# A nanobody against 4a-hydroxytetrahydrobiopterin dehydratase

The target was 4a-hydroxytetrahydrobiopterin dehydratase from Methanomicrobiales. The site lay mainly along two helices, one near each end of the chain, and on the N-terminal loop.

Target sequence: MECTPDQEGLAPLTRREIADLKSQVPDWRIEEGRLIRRFETAHFMDSIALVTEIARIAKEQEHYPDIRITEYRHVDVIWYSYRYGGITQNDLIMAAKVSAFAQSRSL

Starting nanobody, a VHH of 115 residues: EVQLVESGGGLVQAGESLRLSCAASGSISNVLLSGWYRQPPGKQREGVAAIFSNGYPLYAESVKGRFAISKANAKNTVYLQMNSLRPEDTAVYYCKVITLSRNYWGQGTQVTVSS

Computed backbone of the complex, before any changes:
């Protein structure tokens, strides 16, 4: 079963809505209107493995993050709905799914 | 397998109210969001209302102030109270439940609002 965000009609979340819902994704921060979490890994191949797992989660939901690896070990996962120009409920849902994955792996 | 069953649809006149129910046939774990979507005749499916696991509701602009979403966790049921109905609210209404692992859809219930 897949996410179909472009027919939801709920518009981008307002700043107040994001603030009220932030408790659902406590490990994520809001930066420049984007929902971001930085992961730290030990080795470059650990960063690639993490990205690969996040890509599988994203593919299953057909909703994709921006991902940035810097200094071989910093993995930023960034949720933003470009079609709508803001953070939507789908971005929060995806962040929650990635958090559950990270928790299962003690990240 | 857990199934979602919508009820409460029907034919009403403009200005009247309906209450839709979406009952799960069993427990659903790790629910992130429950919601109502609708497909008007000849149009694409659109979101109507959603409620997060913490109880926070979201509404489409076209229904704010008229519709109210709620849930009864003990009954595995999500409700949509639809007040001040308009002909443009005519659609098949679908329940959706999003969890950490998978999504569930109901079969839909018809709501027809005559003028």
């Amino acid at each position: 079963m897949e996410c179909t965000p472009d027919q939801e009609g709920l518009a981008p979340l307002t700043r107040r809505e994001i603030a009220d819902l932030k408790s659902q994704v406590p490990d994520w921060r809001i930066e420049e209107g984007r929902l971001i979490r930085r992961f730290e890994t030990a080795h470059f191949m650990d960063s690639i493995a993490l990205v690969t797992e996040i890509a599988r989660i994203a593919k299953e939901q057909e909703h994709y993050p921006d991902i940035r690896i810097t200094e071989y070990r910093h993995v930023d996962v960034i949720w933003y709905s470009y079609r709508y120009g803001g953070i939507t409920q789908n971005d929060l849902i995806m962040a929650a799914k990635v958090s559950a994955f990270a928790q299962s792996r003690s990240l | 397998e857990v199934q979602l069953v919508e009820s409460g649809g029907g034919l009403v006149q403009a200005g009247e109210s309906l209450r839709l129910s979406c009952a799960a046939s069993g427990s659903i774990s790790n629910v992130l969001l429950s919601g109502w979507y609708r497909q008007p005749p000849g149009k694409q499916r659109e979101g109507v209302a959603a409620i997060f696991s913490n109880g926070y509701p979201l509404y489409a602009e076209s229904v704010k102030g008229r519709f109210a979403i709620s849930k009864a966790n003990a009954k595995n049921t999500v409700y949509l109270q639809m007040n001040s109905l308009r002909p443009e609210d005519t659609a098949v209404y679908y329940c959706k439940v999003i969890t950490l692992s998978r999504n569930y859809w109901g079969q839909g219930t018809q709501v027809t609002v005559s003028s």

Every structure and every effect on binding described here was computed, so each is a plausible estimate and none is a measurement. Numbering runs sequentially along each chain, without an antibody scheme.

In the starting model, the binder's CDR2 covered the target helix bearing Glu17, Asp20, Leu21 and Gln24. CDR1 and CDR3 met the target helix spanning Gln89 to Ala100, and framework Gly47 made a main-chain hydrogen bond with the target's Glu8. Each candidate was built from, and compared with, the parent sequence, meaning the best design at that point.

## The loops around the C-terminal helix

For binding to the target, Leu33Ile with Tyr59Ile was predicted to be detrimental. In the parent, Leu33 of CDR1 only grazed the target's Gln89 and Ile93, and Tyr59 of CDR2 grazed its Leu10. The candidate could not be placed reliably on the target, and such slight contacts did not explain why.

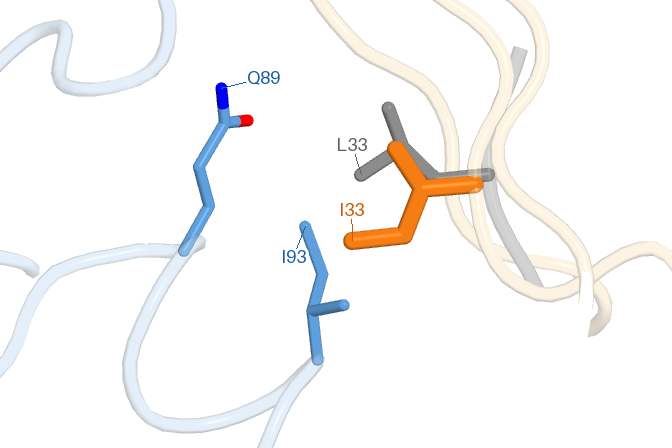
Leu33Ile near the target's Gln89 and Ile93, with the old side chain in gray, the new one in orange and target residues in blue. The close-ups each come from a single predicted structure, whose polar contacts are dashed; the text counts only contacts that most of the models share.

Ser101Leu with Asn103Asp, both in CDR3, was modelled as unfavorable. Ser101 had brushed the target's Lys97, while Asn103 had rested against its Met1. The pair added a hydrophobic group and a negative charge together, and without a dependable binding mode neither could be singled out.

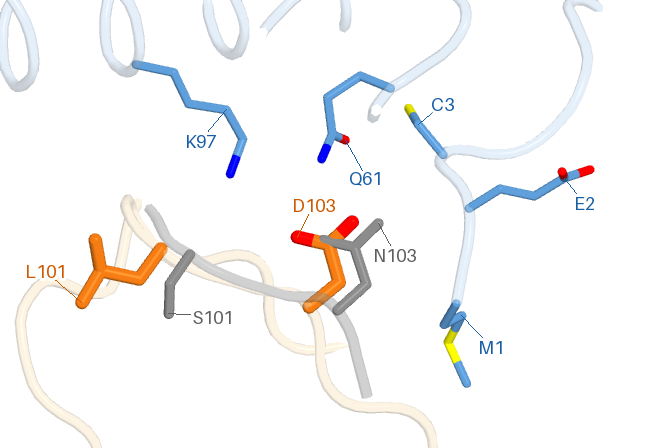
Asn103Asp and Ser101Leu, with the target's Met1, Glu2, Cys3, Gln61 and Lys97.

Leu32Asn with Thr99Arg gave a much worse predicted binder. Leu32 of CDR1 had lain against the target's Ile93 and Ala96, and Thr99 of CDR3 had made a backbone hydrogen bond to its Lys97. No convincing complex emerged. An amide on a nonpolar patch could have been costly, as could an arginine near a lysine.

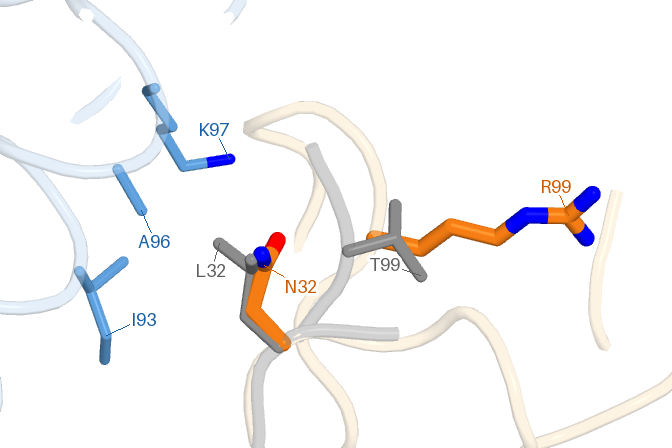
Leu32Asn and Thr99Arg superimposed on the parent's pose, beside the target's Ile93, Ala96 and Lys97.

Tyr59Arg with Leu100His boosted predicted affinity, and both changes entered the parent sequence. Arg59, like the tyrosine, hardly reached the target's Leu10. His100 still leaned on the target's Ala100 but lost the leucine's backbone hydrogen bond to Lys97, while the binder's Asn103 gained hydrogen bonds to target Gln61 and Lys97. CDR3 may have settled into a better polar arrangement, although neither change was tested alone.

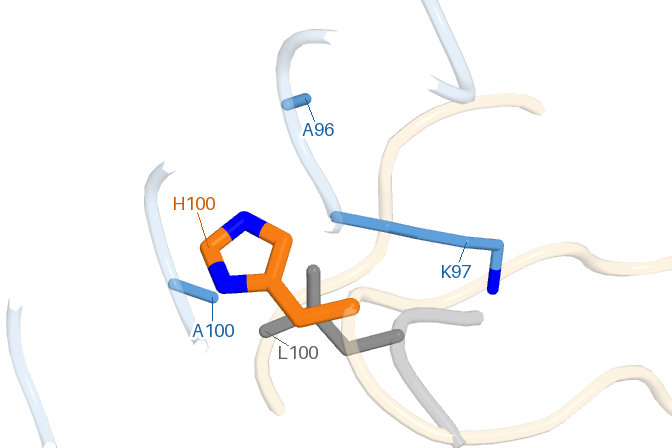
Leu100His beside the target's Ala96, Lys97 and Ala100.

What Leu32Met did, basically, was reduce predicted binding sharply. Leu32 had sat against the target's Ala96, and with methionine the nanobody had no well-defined position. Both side chains are hydrophobic, so shape probably mattered: a compact, branched residue may fit this helix surface better than a long, flexible one.

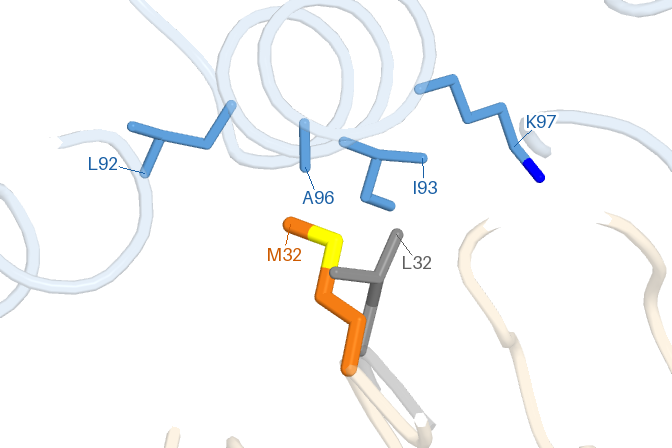
Leu32Met with the target's Leu92, Ile93, Ala96 and Lys97.

Leu33Gln was computed to be beneficial for binding and was carried forward. In this parent, Leu33 had made nonpolar contact with the target's Ile93, whereas glutamine hydrogen-bonded to its Gln89. Giving that amide a polar partner apparently outweighed both the leucine contact and a lost contact between framework Glu46 and target Glu8.

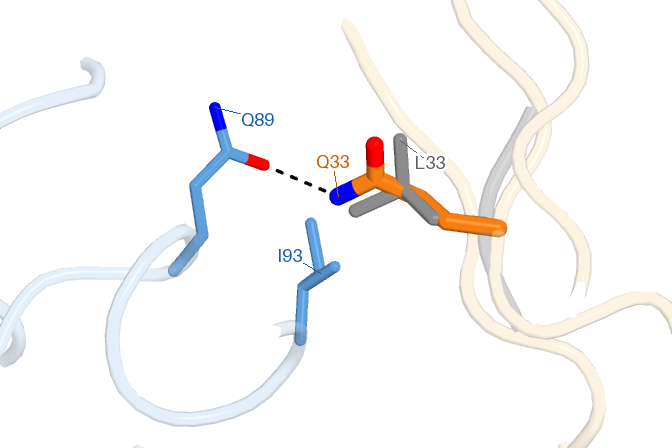
Leu33Gln with the target's Gln89 and Ile93.

## The CDR2 and CDR3 sides of the interface

Lys96Arg with Thr99Asp came out strongly unfavorable in the prediction, with no trustworthy docking. The binder's Lys96 had had no consistent partner on the target, while Thr99 had supplied the backbone bond to target Lys97. Disturbing that part of CDR3 was one plausible cause, but the arginine could also have contributed.

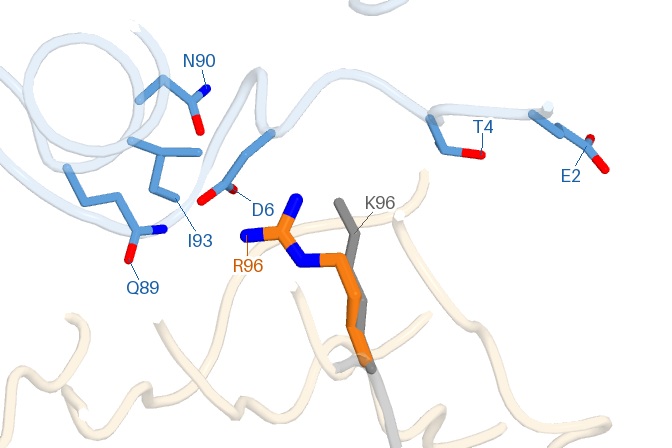
Lys96Arg with the target's Glu2, Thr4, Asp6, Gln89, Asn90 and Ile93.

Phe52Trp with Thr99Arg made for a far worse binder in the model. Phe52 of CDR2 had rested on the target's Leu21, so the pair altered both a hydrophobic contact on one helix and the residue bonded to target Lys97 on the other. The complex was too uncertain to show which mattered.

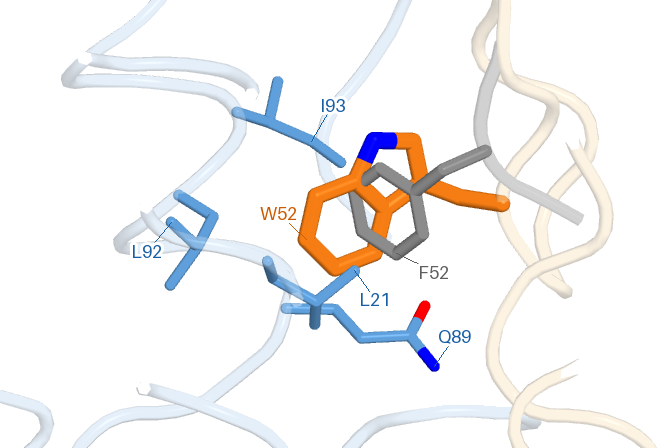
Phe52Trp among the target's Leu21, Gln89, Leu92 and Ile93.

Phe52Leu severely compromised predicted affinity. Without the ring that had met the target's Leu21, the nanobody found no reliable seat. Leucine is also hydrophobic but smaller, which suggested that this position needed the reach or flat face of an aromatic residue.

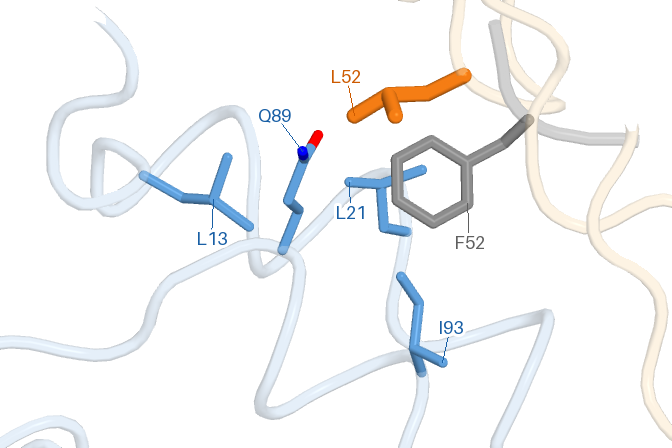
Phe52Leu with the target's Leu13, Leu21, Gln89 and Ile93.

Thr99Gln, put simply, cut predicted binding steeply and left the binding mode unresolved. The parent's bond from Thr99 to target Lys97 was a backbone one, which glutamine could in principle have kept. The likelier role of the small, beta-branched threonine was therefore to hold CDR3 in shape.

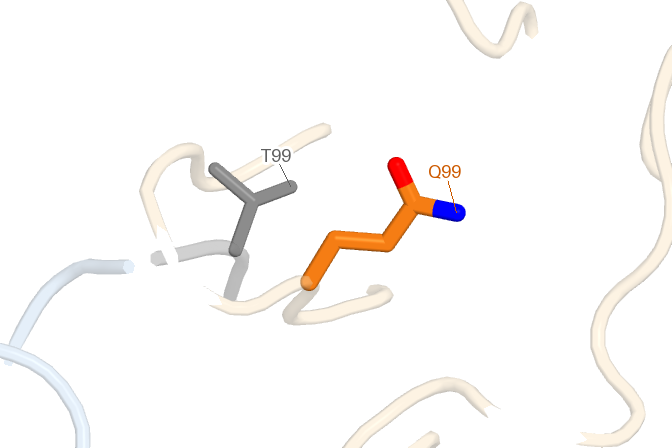
Thr99Gln, with no target residue near enough to be drawn.

For binding, His100Asn with Ser101Ile was predicted to be highly detrimental. Locally little seemed amiss: Asn100 met the target's Ala96 as well as Ala100, and Ile101 skimmed its Lys97, as serine had, along with Ala100. Over in CDR2, Tyr56 gained a hydrogen bond to target Glu17, but Asn54, Tyr56 and Leu58 lost their packing against target Gln24, Asp20 and Glu17, respectively. Changing CDR3 may thus have shifted the fit on the other helix.

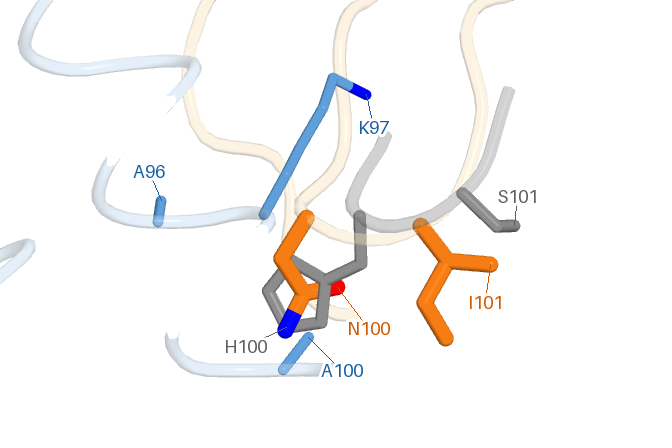
His100Asn and Ser101Ile beside the target's Ala96, Lys97 and Ala100.

Tyr56Ile with His100Val was unfavorable in the calculation. Ile56 retained contact with the target's Asp20 and Leu21 but, unlike tyrosine, did not reach Glu17. Val100 kept the histidine's contact with target Ala100. The reduced coverage at position 56 was the visible loss, though the valine could have shared the blame.

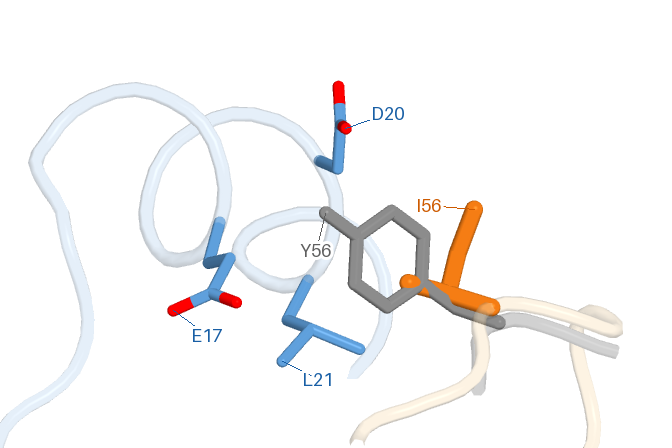
Tyr56Ile against the target's Glu17, Asp20 and Leu21.

Leu32Phe with Leu58Asp yielded a much poorer predicted binder, whose placement was uncertain. Leu32 had touched the target's Ala96, and Leu58 had lain across its Leu13, Glu17 and Gln89. Phenylalanine may have been too bulky, while aspartate would have traded hydrophobic surface for a negative charge near a glutamate.

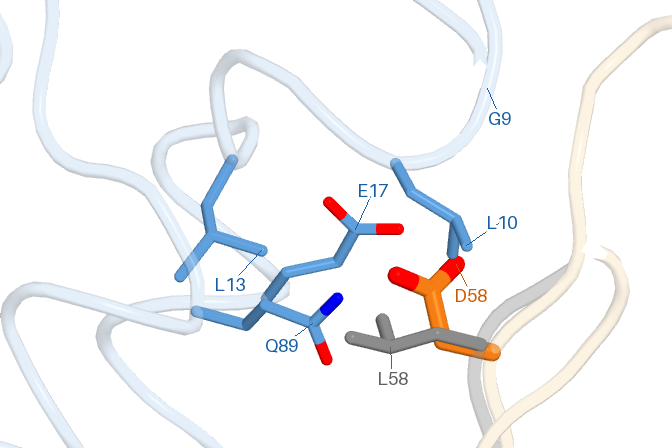
Leu58Asp superimposed on the parent's pose, with the target's Gly9, Leu10, Leu13, Glu17 and Gln89.

Ile98Leu with His100Leu greatly compromised the expected affinity. Ile98 had contacted the target's Ile93 and His100 its Ala100, and the candidate gave no credible complex. Since the starting design had docked with Leu100, suspicion fell on the altered branching at position 98, though that change was not isolated.

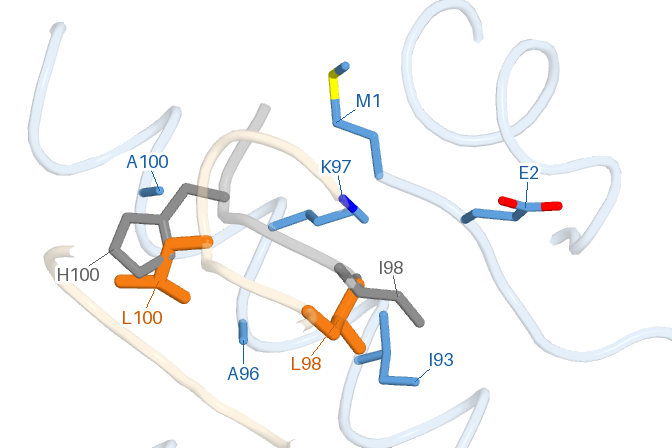
Ile98Leu and His100Leu with the target's Met1, Glu2, Ile93, Ala96, Lys97 and Ala100.

## Around the target's Gln24, Ile93 and Lys97

What Ser53Thr did was leave predicted binding about as it was, and the parent kept serine. The hydrogen bond from Ser53 to target Gln24 dwindled to a glancing contact. Meanwhile the binder's Lys96 and Asn103 gained hydrogen bonds to the backbone of target Glu2 and Met1, respectively, perhaps offsetting the loss.

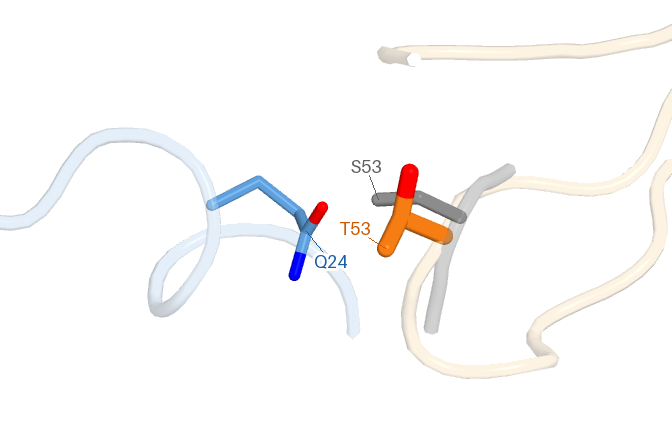
Ser53Thr next to the target's Gln24.

Phe52Trp on its own was predicted to be beneficial and joined the parent sequence. Where phenylalanine had engaged the target's Leu21, the larger indole reached Leu21, Gln24, Gln89, Leu92 and Ile93. Bridging the two helices probably accounted for the gain, in keeping with the poor showing of leucine here. Because the same parent had fared badly with Phe52Trp plus Thr99Arg, that earlier loss now pointed to the arginine.

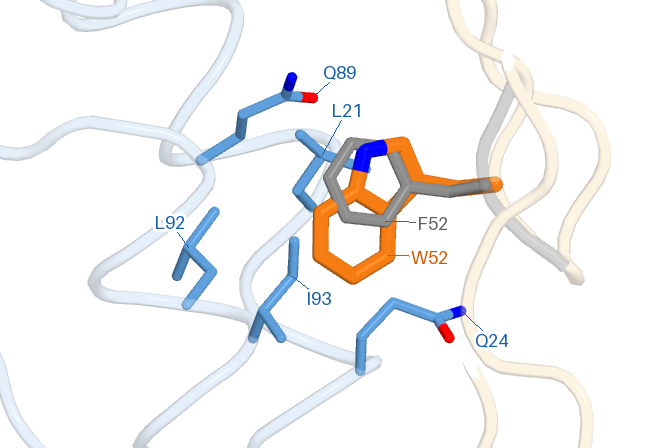
Phe52Trp among the target's Leu21, Gln24, Gln89, Leu92 and Ile93.

Asn103Asp had essentially no effect on modelled binding and was not retained. Hydrogen bonds to the target's Gln61 and Lys97 gave way to a salt bridge with Lys97, and the binder's Ser101 gained a backbone hydrogen bond to that lysine. The exchange seemed roughly even. It also cast suspicion on Ser101Leu in the earlier pairing, although the parent had changed since then.

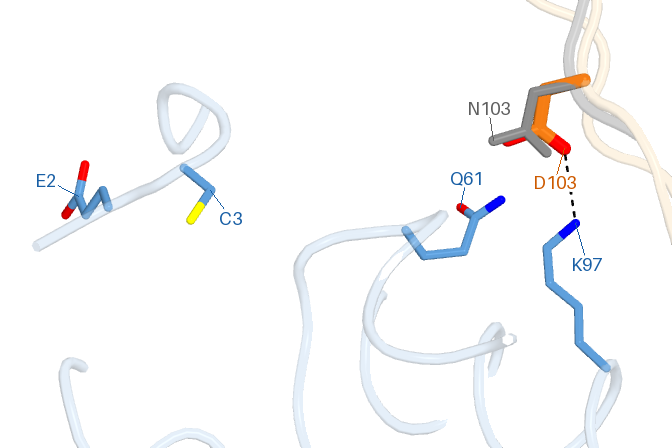
Asn103Asp with the target's Glu2, Cys3, Gln61 and Lys97.

Leu32Ile with Lys96Ser produced a better predicted binder, and both changes were kept. Ile32 preserved the contact with target Ala96. Lys96 had only brushed the target's Glu2, Cys3 and Thr4, and serine had no regular partner. Elsewhere, the binder's Gln33, Tyr37 and Leu58 gained contacts with target Ile93, Pro5 and Leu21, respectively, while its Ile98 left target Ile93. This looked like a modest reseating of the interface, attributable to either change or both.

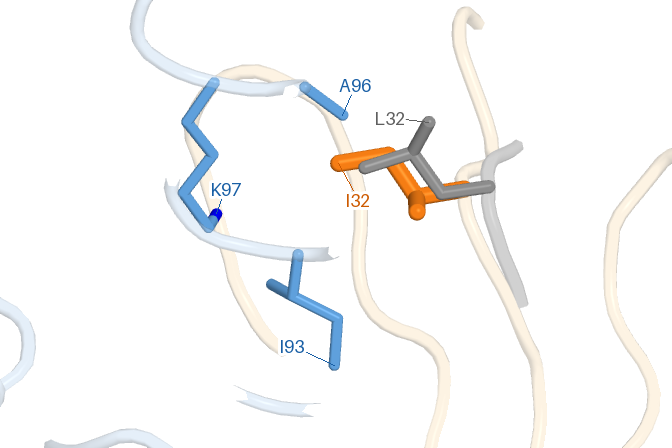
Leu32Ile beside the target's Ile93, Ala96 and Lys97.

Trp52Tyr with Ser101Glu compromised predicted affinity. Tyrosine stayed on the target's Leu21 and hydrogen-bonded to its Gln89, but gave up the indole's contacts with Gln24, Leu92 and Ile93. Glu101, like serine, scarcely met target Lys97, and the binder's Ile98 returned to target Ile93. The smaller ring was the likelier cause, though the glutamate could not be excluded.

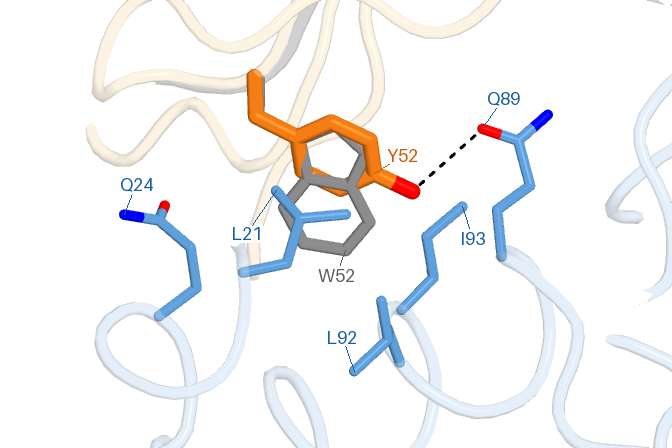
Trp52Tyr among the target's Leu21, Gln24, Gln89, Leu92 and Ile93.

## The interface as a whole

The best design carried Leu32Ile, Leu33Gln, Phe52Trp, Tyr59Arg, Lys96Ser and Leu100His. It was predicted to bind far better than the starting nanobody, and its interface was modelled with confidence.

Final sequence: EVQLVESGGGLVQAGESLRLSCAASGSISNVIQSGWYRQPPGKQREGVAAIWSNGYPLRAESVKGRFAISKANAKNTVYLQMNSLRPEDTAVYYCSVITHSRNYWGQGTQVTVSS

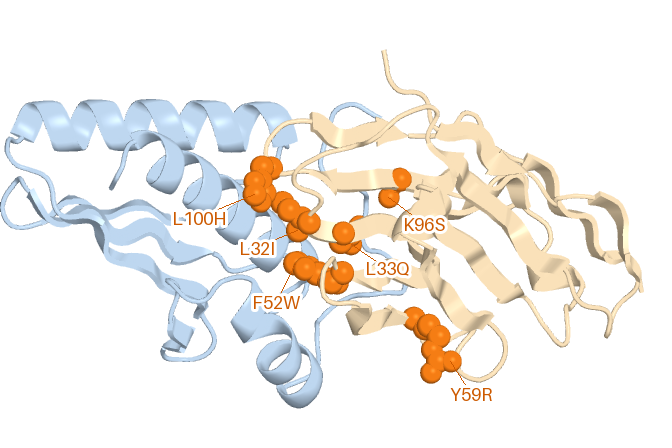
The final complex, with the target in pale blue, the binder in pale orange and side chains that differ from the start as orange spheres.

The predictions favored a binder that spanned both target helices. The clearest preferences were tryptophan at position 52, against the target's Leu21, Gln24, Leu92 and Ile93, and glutamine at 33, hydrogen-bonded to its Gln89. They also favored a compact, branched aliphatic residue at 32, over target Ala96, and threonine at 99, with its backbone bond to target Lys97.

Around these, the favored design kept Tyr56 and Leu58 along the target's Glu17 and Leu21, Ile98 on its Pro5 and His100 on its Ala100, although those positions were varied only in pairs, as were 59 and 96. Serine or threonine served at 53, and asparagine or aspartate at 103. Framework Tyr37, Gly47 and Trp105 helped hold the target's N-terminal loop.

The predictions argued most directly against leucine at 52, methionine at 32 and replacing Thr99. With less certainty, they disfavored a polar or aromatic residue at 32, an acid at 58 and larger side chains in place of Ser101.